Interviewer: What surface of the target, a copper-transporting P-type ATPase, does this antibody Fv cover? These are the sequences, numbered sequentially along each chain.

Target: MYTILMKHIDPVCGMVVKEETAKGTYEYKGTTYYFCSESCLNAFKADPEKYLKEGPMGHMPQEEK

Starting design: VH: QVQLVQSGAEVKKPGSSVKVSCKASGGSVDSFAVSWVRQAPGQGLEWMGWILSAFDITNYAQKFQGRVIITADESSNTAYMELNSLKSEDTAVYYCAKNVLIYDYSSERIYALWFDIWGQGTMVTVSS VL: DIVLTQTPLSLPVSLGDQASISCRSSQSLVDSNGRTLLHWYLQKPGQSPKLLIYKVSNRASGVPDRFSGSGSGTDFTLKISRVEAEDLGVYFCSQSLDNTNPTFGAGTKLELK

Backbone model:
Amino acid sequence: MYTILMKHIDPVCGMVVKEETAKGTYEYKGTTYYFCSESCLNAFKADPEKYLKEGPMGHMPQEEK
Amino acid sequence: QVQLVQSGAEVKKPGSSVKVSCKASGGSVDSFAVSWVRQAPGQGLEWMGWILSAFDITNYAQKFQGRVIITADESSNTAYMELNSLKSEDTAVYYCAKNVLIYDYSSERIYALWFDIWGQGTMVTVSS
Amino acid sequence: DIVLTQTPLSLPVSLGDQASISCRSSQSLVDSNGRTLLHWYLQKPGQSPKLLIYKVSNRASGVPDRFSGSGSGTDFTLKISRVEAEDLGVYFCSQSLDNTNPTFGAGTKLELK
């Protein structure tokens, strides 16, 4: 049997994220999204519709202090 | 920040092959798609193909089908483009570039969008 | 293939001028989700292309606000409100709607008079 690596596209940075090393997940309107960093997770949580309608920004957001 | 650094310039004879490397840093090559785009002297940009190694996806432009091989090696964090049966018309600067990706839930497909990071380019000269 | 036609191919300017570059697509660049997949790159002399604007009007990181993009469907414009020396080079529009064959315009060379 082959090893299945569950892989997703981070909706904020537009990069591949593996479930096993994801820095977070967030469920929105019945779909679970996976994030490569806390900054991507926090950006999506703050405005999910921005990324779902407009698409990714193409880089990780800077962390908020 | 992802950076892409390419191998050095090459001079080739017609009928031979060239293999250009594109080493990633600041991110893993299996975390994004790598496109190859070329530019003949004084000319515009021409997309050649793309690899998304995390999903075993490779796509080639129709013009290059059968002549181009795009690969990636996770252990060296390097993507490669090999172009075979070289002609003088293949003289160009060859760029690797990172694509931004989106997953479309309705089609269940991954799309490569714009090129956000580019390598420095590799001049390949094919002299007759 | 989706053909992108840029005009003009050469745009001589003086520093401080406003510049306007057109890109026209042979078909609509709007995807099924309503996104318009038209992008702009700048290639400065001796350099690789660099992302300038994505999805018509979004400035890439570090791109000054004197650059603006507009347009819809098939007709797009890049404007520079006050040209600076660092803005000289070749501007390419590009489409990513066709994932099997993304294409570029022929380029517009922004150069000093």

Designer: The heavy chain covers target strands carrying Lys7, Ile9 and Gly14 to Val16, and reaches a loop at Pro56. The light chain meets the adjoining helix at Leu52 to Glu54. All structures and outcomes here are computed, and none has been measured. Each step is compared with the parent, the best design so far.

Interviewer: What comes of heavy-chain S31R+I102L+W114Q with light-chain K55H?

Designer: Heavy-chain Ser31 pairs backbones with target Val16, heavy-chain Ile102 and Trp114 rest on target Pro56, and light-chain Lys55 hydrogen-bonds to the target's Glu54 backbone. The modelled interaction gets stronger, making this the parent. The arginine adds packing on target Met15 and another bond to Val16, the glutamine bonds to Pro56's backbone, and the histidine also touches Gly55. Together these may outweigh a lost salt bridge to target Lys18.

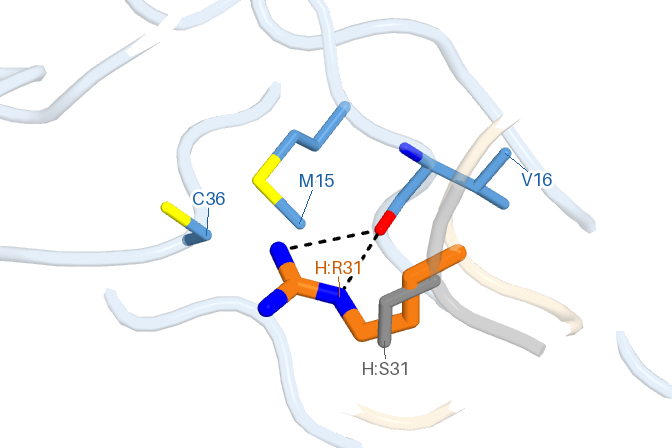
Heavy-chain S31R beside target Met15, Val16 and Cys36, with the old side chain gray, the new one orange and target residues blue. Only one of the repeated predictions is pictured each time, with dashes for its possible hydrogen bonds; the description keeps to bonds found in a majority of the models.

Interviewer: Heavy-chain Tyr105 lies against target Thr31 and Tyr33, and heavy-chain Gln114 has that backbone bond. What about Y105E+Q114W?

Designer: It comes out behind in the prediction. The glutamate bonds to target Thr31, while the tryptophan only packs on Pro56. Losing the backbone bond or bringing a charge to the strand could be responsible.

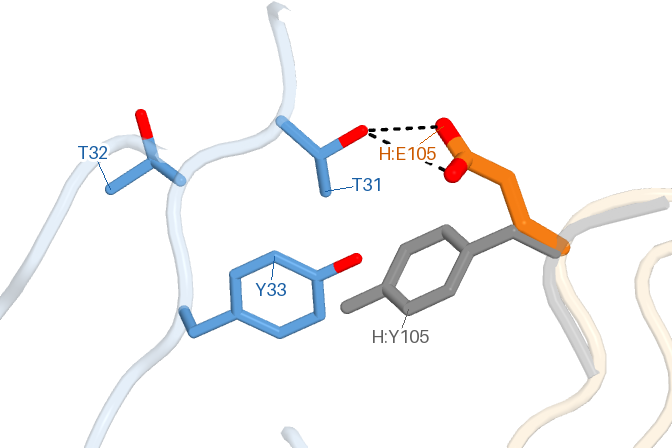
Heavy-chain Y105E near target Thr31, Thr32 and Tyr33.

Interviewer: And heavy-chain R31H with light-chain S61K?

Designer: The arginine engages target Met15 and Val16, and the serine grazes His59. Predicted binding is essentially unchanged, so the parent stays. The histidine keeps only the backbone pairing, but the lysine packs on target His59 and the Lys18 salt bridge returns, perhaps compensating.

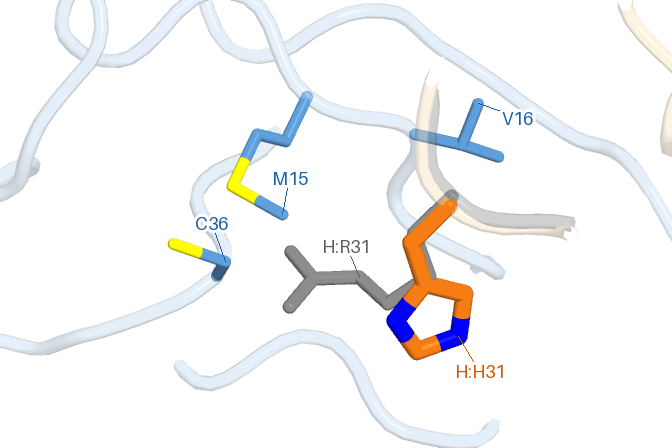
Heavy-chain R31H near target Met15, Val16 and Cys36.

Interviewer: What happens with heavy-chain A54L+F55H+Y105L?

Designer: The alanine bonds through backbone to target Lys7 and touches Val16, the phenylalanine covers Lys7, Ile9 and Val16, and the tyrosine meets Thr31 and Tyr33. The modelled interaction gets much weaker. The pose shifts, the Lys7 bond goes, and the histidine lands on target Met6. That largely nonpolar patch may prefer a small residue beside a hydrophobic ring.

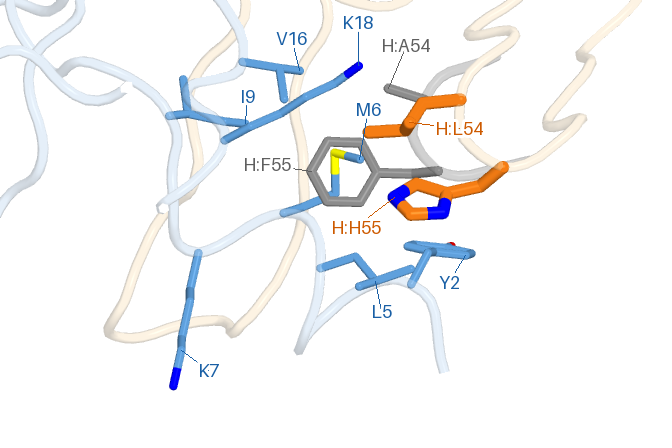
Heavy-chain A54L+F55H near target Met6, Lys7, Ile9 and Val16.

Interviewer: Heavy-chain Val100 touches target Pro56 and Gly58, heavy-chain Tyr103 touches Ile9, and light-chain Tyr54, in the framework, touches Met57. How does heavy-chain V100F+Y103S with light-chain Y54L fare?

Designer: This is predicted to impair binding sharply. Both heavy-chain replacements keep their partners, but the leucine leaves target Met57, the pose moves, and backbone bonds to Pro56 and Gly58 disappear. Crowding by the phenylalanine and the removal of two tyrosine rings are both plausible causes.

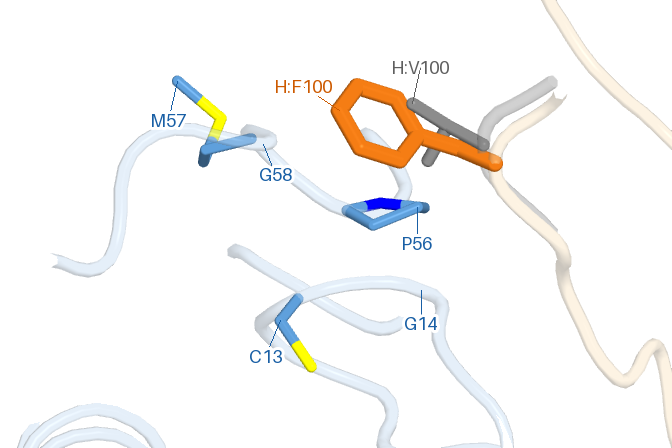
Heavy-chain V100F near target Gly14, Pro56 and Gly58.

Interviewer: What about heavy-chain A54G+Y103G+L113F+Q114K?

Designer: In that order, the old residues contact target Lys7 and Val16, Ile9, Pro56, and Pro56's backbone. The variant is far less likely to bind, by the model. The phenylalanine packs on target Gly55 and Pro56, but the glycines give up Val16 and most of the Ile9 contact, the lysine loses the backbone bond, and the pose shifts. Glycines offer no side chain to pack and may also loosen the loops.

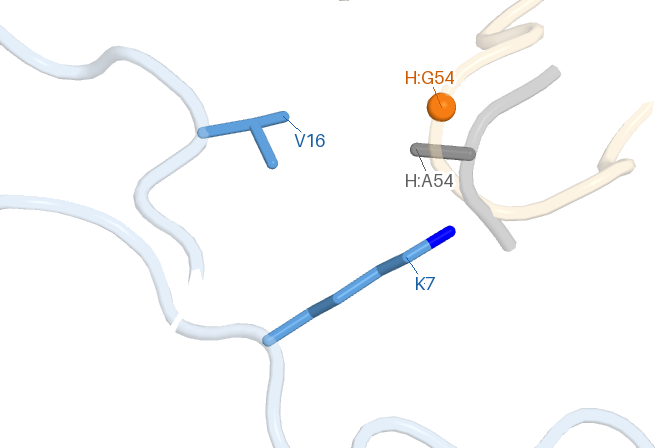
Heavy-chain A54G beside target Lys7 and Val16.

Interviewer: How about heavy-chain Y105P+L113T with light-chain N33Y?

Designer: The tyrosine rests on target Thr31 and Tyr33, the leucine on Pro56, and the asparagine has no stable partner. The combination comes out ahead in the prediction and becomes the parent. Neither heavy-chain replacement holds a steady contact here, but light-chain Tyr33 and Arg35 now pack on target Leu52, and light-chain Asn58 takes over the Glu54 backbone bond. Covering the helix's hydrophobic leucine may explain the gain.

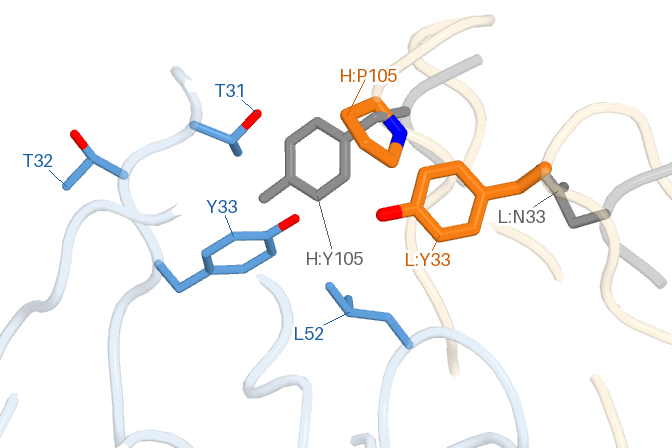
Heavy-chain Y105P and light-chain N33Y with target Thr31, Tyr33 and Leu52.

Interviewer: Heavy-chain Leu52 skims target Val16, heavy-chain Ser107 has no regular contact, and light-chain Asn58 holds that bond. What does heavy-chain L52F+S107L with light-chain N58T do?

Designer: Predicted binding suffers badly. The threonine loses the bond, neither larger residue finds a partner, and heavy-chain Phe55 comes off target Ile9. Threonine may lack the reach, and the added ring may disturb its own loop.

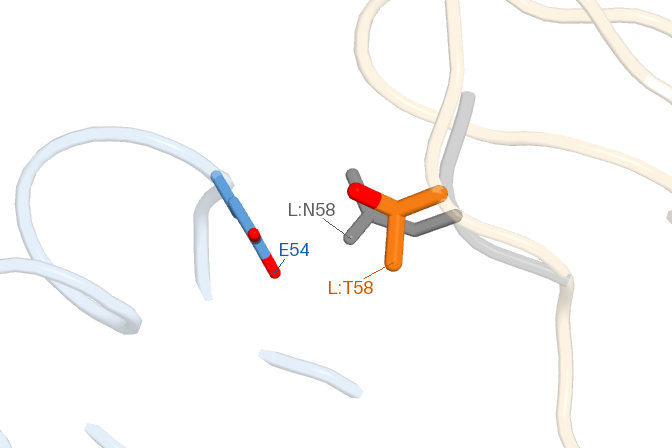
Light-chain N58T beside target Glu54.

Interviewer: And heavy-chain V100T with light-chain L37F?

Designer: The valine now touches target Gly14, Pro56 and Gly58, while the leucine makes no lasting contact. The pair is predicted to improve binding and is carried forward. The threonine keeps Pro56 and Gly58, the phenylalanine stays off the target, and light-chain Tyr33 gains target Lys53. These contacts explain little, so the effect may be indirect.

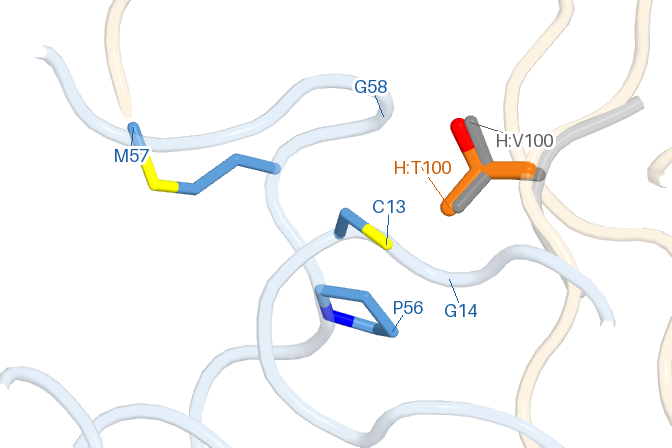
Heavy-chain V100T near target Gly14, Pro56 and Gly58.

Interviewer: What follows from heavy-chain R31S+T100I+L102I with light-chain D98L?

Designer: The arginine touches target Met15, Val16 and Cys36, the threonine and leucine share Pro56, and the aspartate has no steady partner. The result falls far behind in the prediction. Both isoleucines still meet Pro56, but the serine keeps only its backbone pairing, and contacts with target Ile9, Leu52 and Gly58 are lost elsewhere. Small changes in shape may unsettle the wider fit.

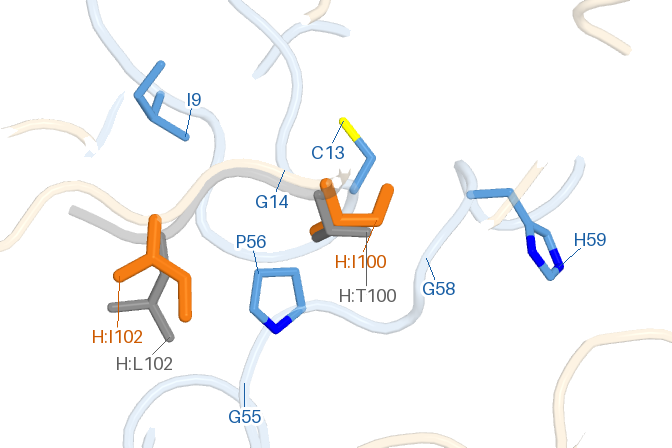
Heavy-chain T100I+L102I near target Gly14, Pro56 and Gly58.

Interviewer: Heavy-chain Phe55 covers target Lys7, Ile9 and Val16, while light-chain Tyr33 and Arg35 hold Leu52 and Lys53. What about heavy-chain F55D with light-chain Y33K+R35D?

Designer: By the model, binding is far less likely, and no reliable pose emerges. New contacts cannot be read, but charges facing hydrophobic patches probably shed water with little in return.

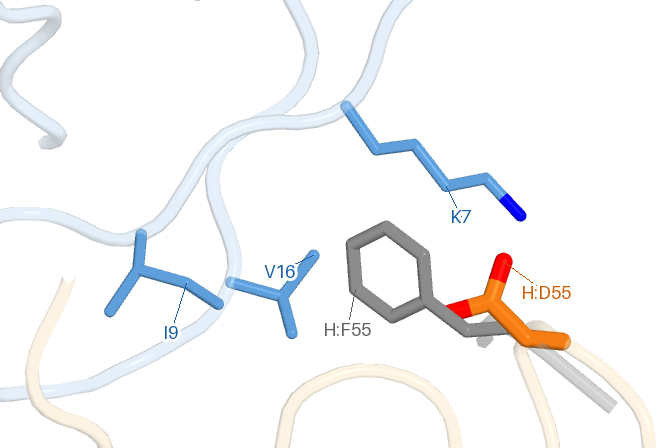
Heavy-chain F55D laid onto the parent's pose, near target Lys7, Ile9 and Val16.

Interviewer: And heavy-chain T100N with light-chain Y33K+Y54R+H55R?

Designer: The threonine sits on target Pro56 and Gly58, the tyrosines on the helix and Met57, and the histidine on Glu54 and Gly55. The modelled interaction weakens greatly. The asparagine and arginines bond to the target backbone from Lys53 to Pro56, but both tyrosines' packing and two existing backbone bonds vanish. Extra hydrogen bonds apparently cannot make up for that.

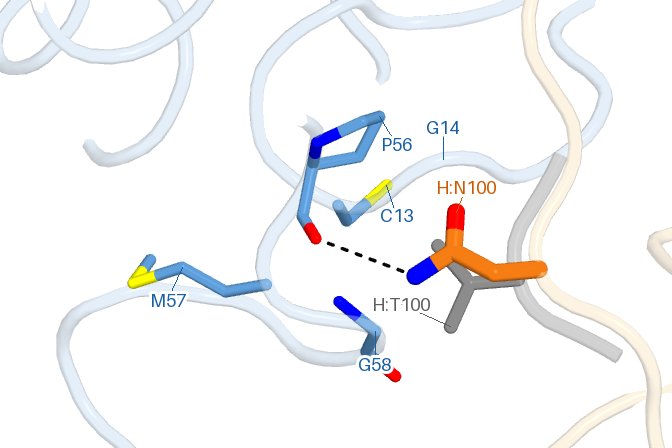
Heavy-chain T100N near target Pro56, Met57 and Gly58.

Interviewer: Heavy-chain Arg31 lies on target Met15 and Cys36, with heavy-chain Thr100 and Leu102 on Pro56. How does R31S+T100V+L102F compare?

Designer: It is predicted to impair binding. The valine keeps the threonine's contacts and the phenylalanine adds target Gly55, but the arginine's packing goes and light-chain Arg35 releases target Leu52. The larger ring may nudge the helix away.

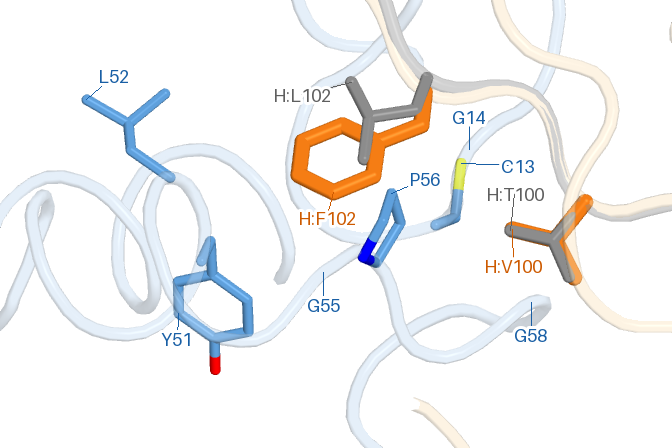
Heavy-chain T100V+L102F near target Leu52, Gly55, Pro56 and Gly58.

Interviewer: What about heavy-chain A54Y+T100N with light-chain Y54I+S61Q?

Designer: The old residues meet, respectively, target Lys7 and Val16, Pro56 and Gly58, Met57, and His59. This lands well behind in the prediction, a large loss. The pose shifts, the new tyrosine reaches target Lys18 but loses the Lys7 bond, and the asparagine and glutamine only brush the target. The isoleucine keeps Met57. Bulk at heavy-chain 54 again looks suspect, though it is never tested alone.

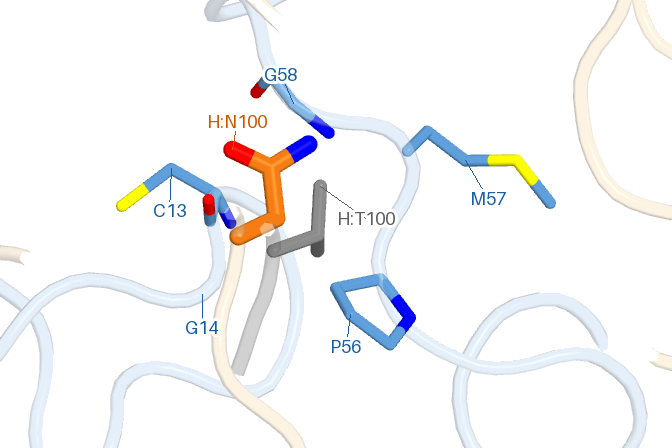
Heavy-chain T100N with target Cys13, Gly14 and Pro56 to Gly58.

Interviewer: And heavy-chain R31S+L102G+D116Q with light-chain Y33D?

Designer: The arginine packs on target Met15 and Cys36, the leucine on Pro56 and the tyrosine on Leu52 and Lys53, while the aspartate grazes Gly58. The modelled interaction gets weaker. The glutamine settles on Gly58, but the other three replacements give up packing, which probably costs more.

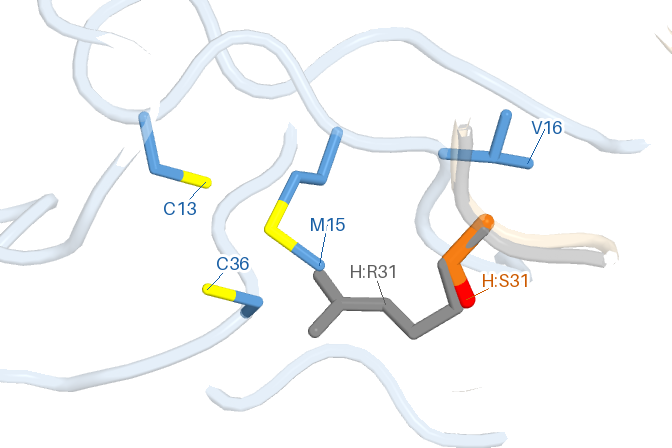
Heavy-chain R31S near target Met15, Val16 and Cys36.

Interviewer: Which design is best overall?

Designer: The one with heavy-chain S31R+V100T+I102L+Y105P+L113T+W114Q and light-chain N33Y+L37F+K55H. It comes out far ahead of the start in the prediction, with a confidently modelled interface.

Final design: VH: QVQLVQSGAEVKKPGSSVKVSCKASGGSVDRFAVSWVRQAPGQGLEWMGWILSAFDITNYAQKFQGRVIITADESSNTAYMELNSLKSEDTAVYYCAKNTLLYDPSSERIYATQFDIWGQGTMVTVSS VL: DIVLTQTPLSLPVSLGDQASISCRSSQSLVDSYGRTFLHWYLQKPGQSPKLLIYHVSNRASGVPDRFSGSGSGTDFTLKISRVEAEDLGVYFCSQSLDNTNPTFGAGTKLELK

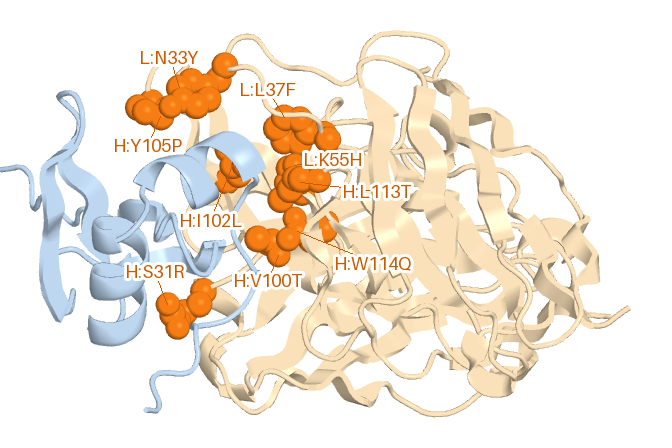
The final complex, with the target pale blue, the binder pale orange and side chains that differ from the start as orange spheres.

Interviewer: So what does this target want from a binder?

Designer: The predictions favor nonpolar cover and backbone hydrogen bonds together, though grouped mutations leave individual credit uncertain. Over the target's strands, they favor heavy-chain Ala54 beside Phe55, with heavy-chain Leu101 and Tyr103 on target Ile9. A long heavy-chain Arg31 suits target Met15, although a variant with histidine holds level.

Around target Pro56, they favor compact heavy-chain Thr100, hydrophobic Leu102 and hydrogen-bonding Gln114. Light-chain Tyr33 and Arg35 cover the helix, light-chain Asn58 bonds to its backbone, and light-chain Tyr54 covers target Met57.

They disfavor combinations that add bulk at heavy-chain 54 or 100, shrink heavy-chain 102 or 103, or put charges in place of the rings at heavy-chain 55 and light-chain 33 or 54.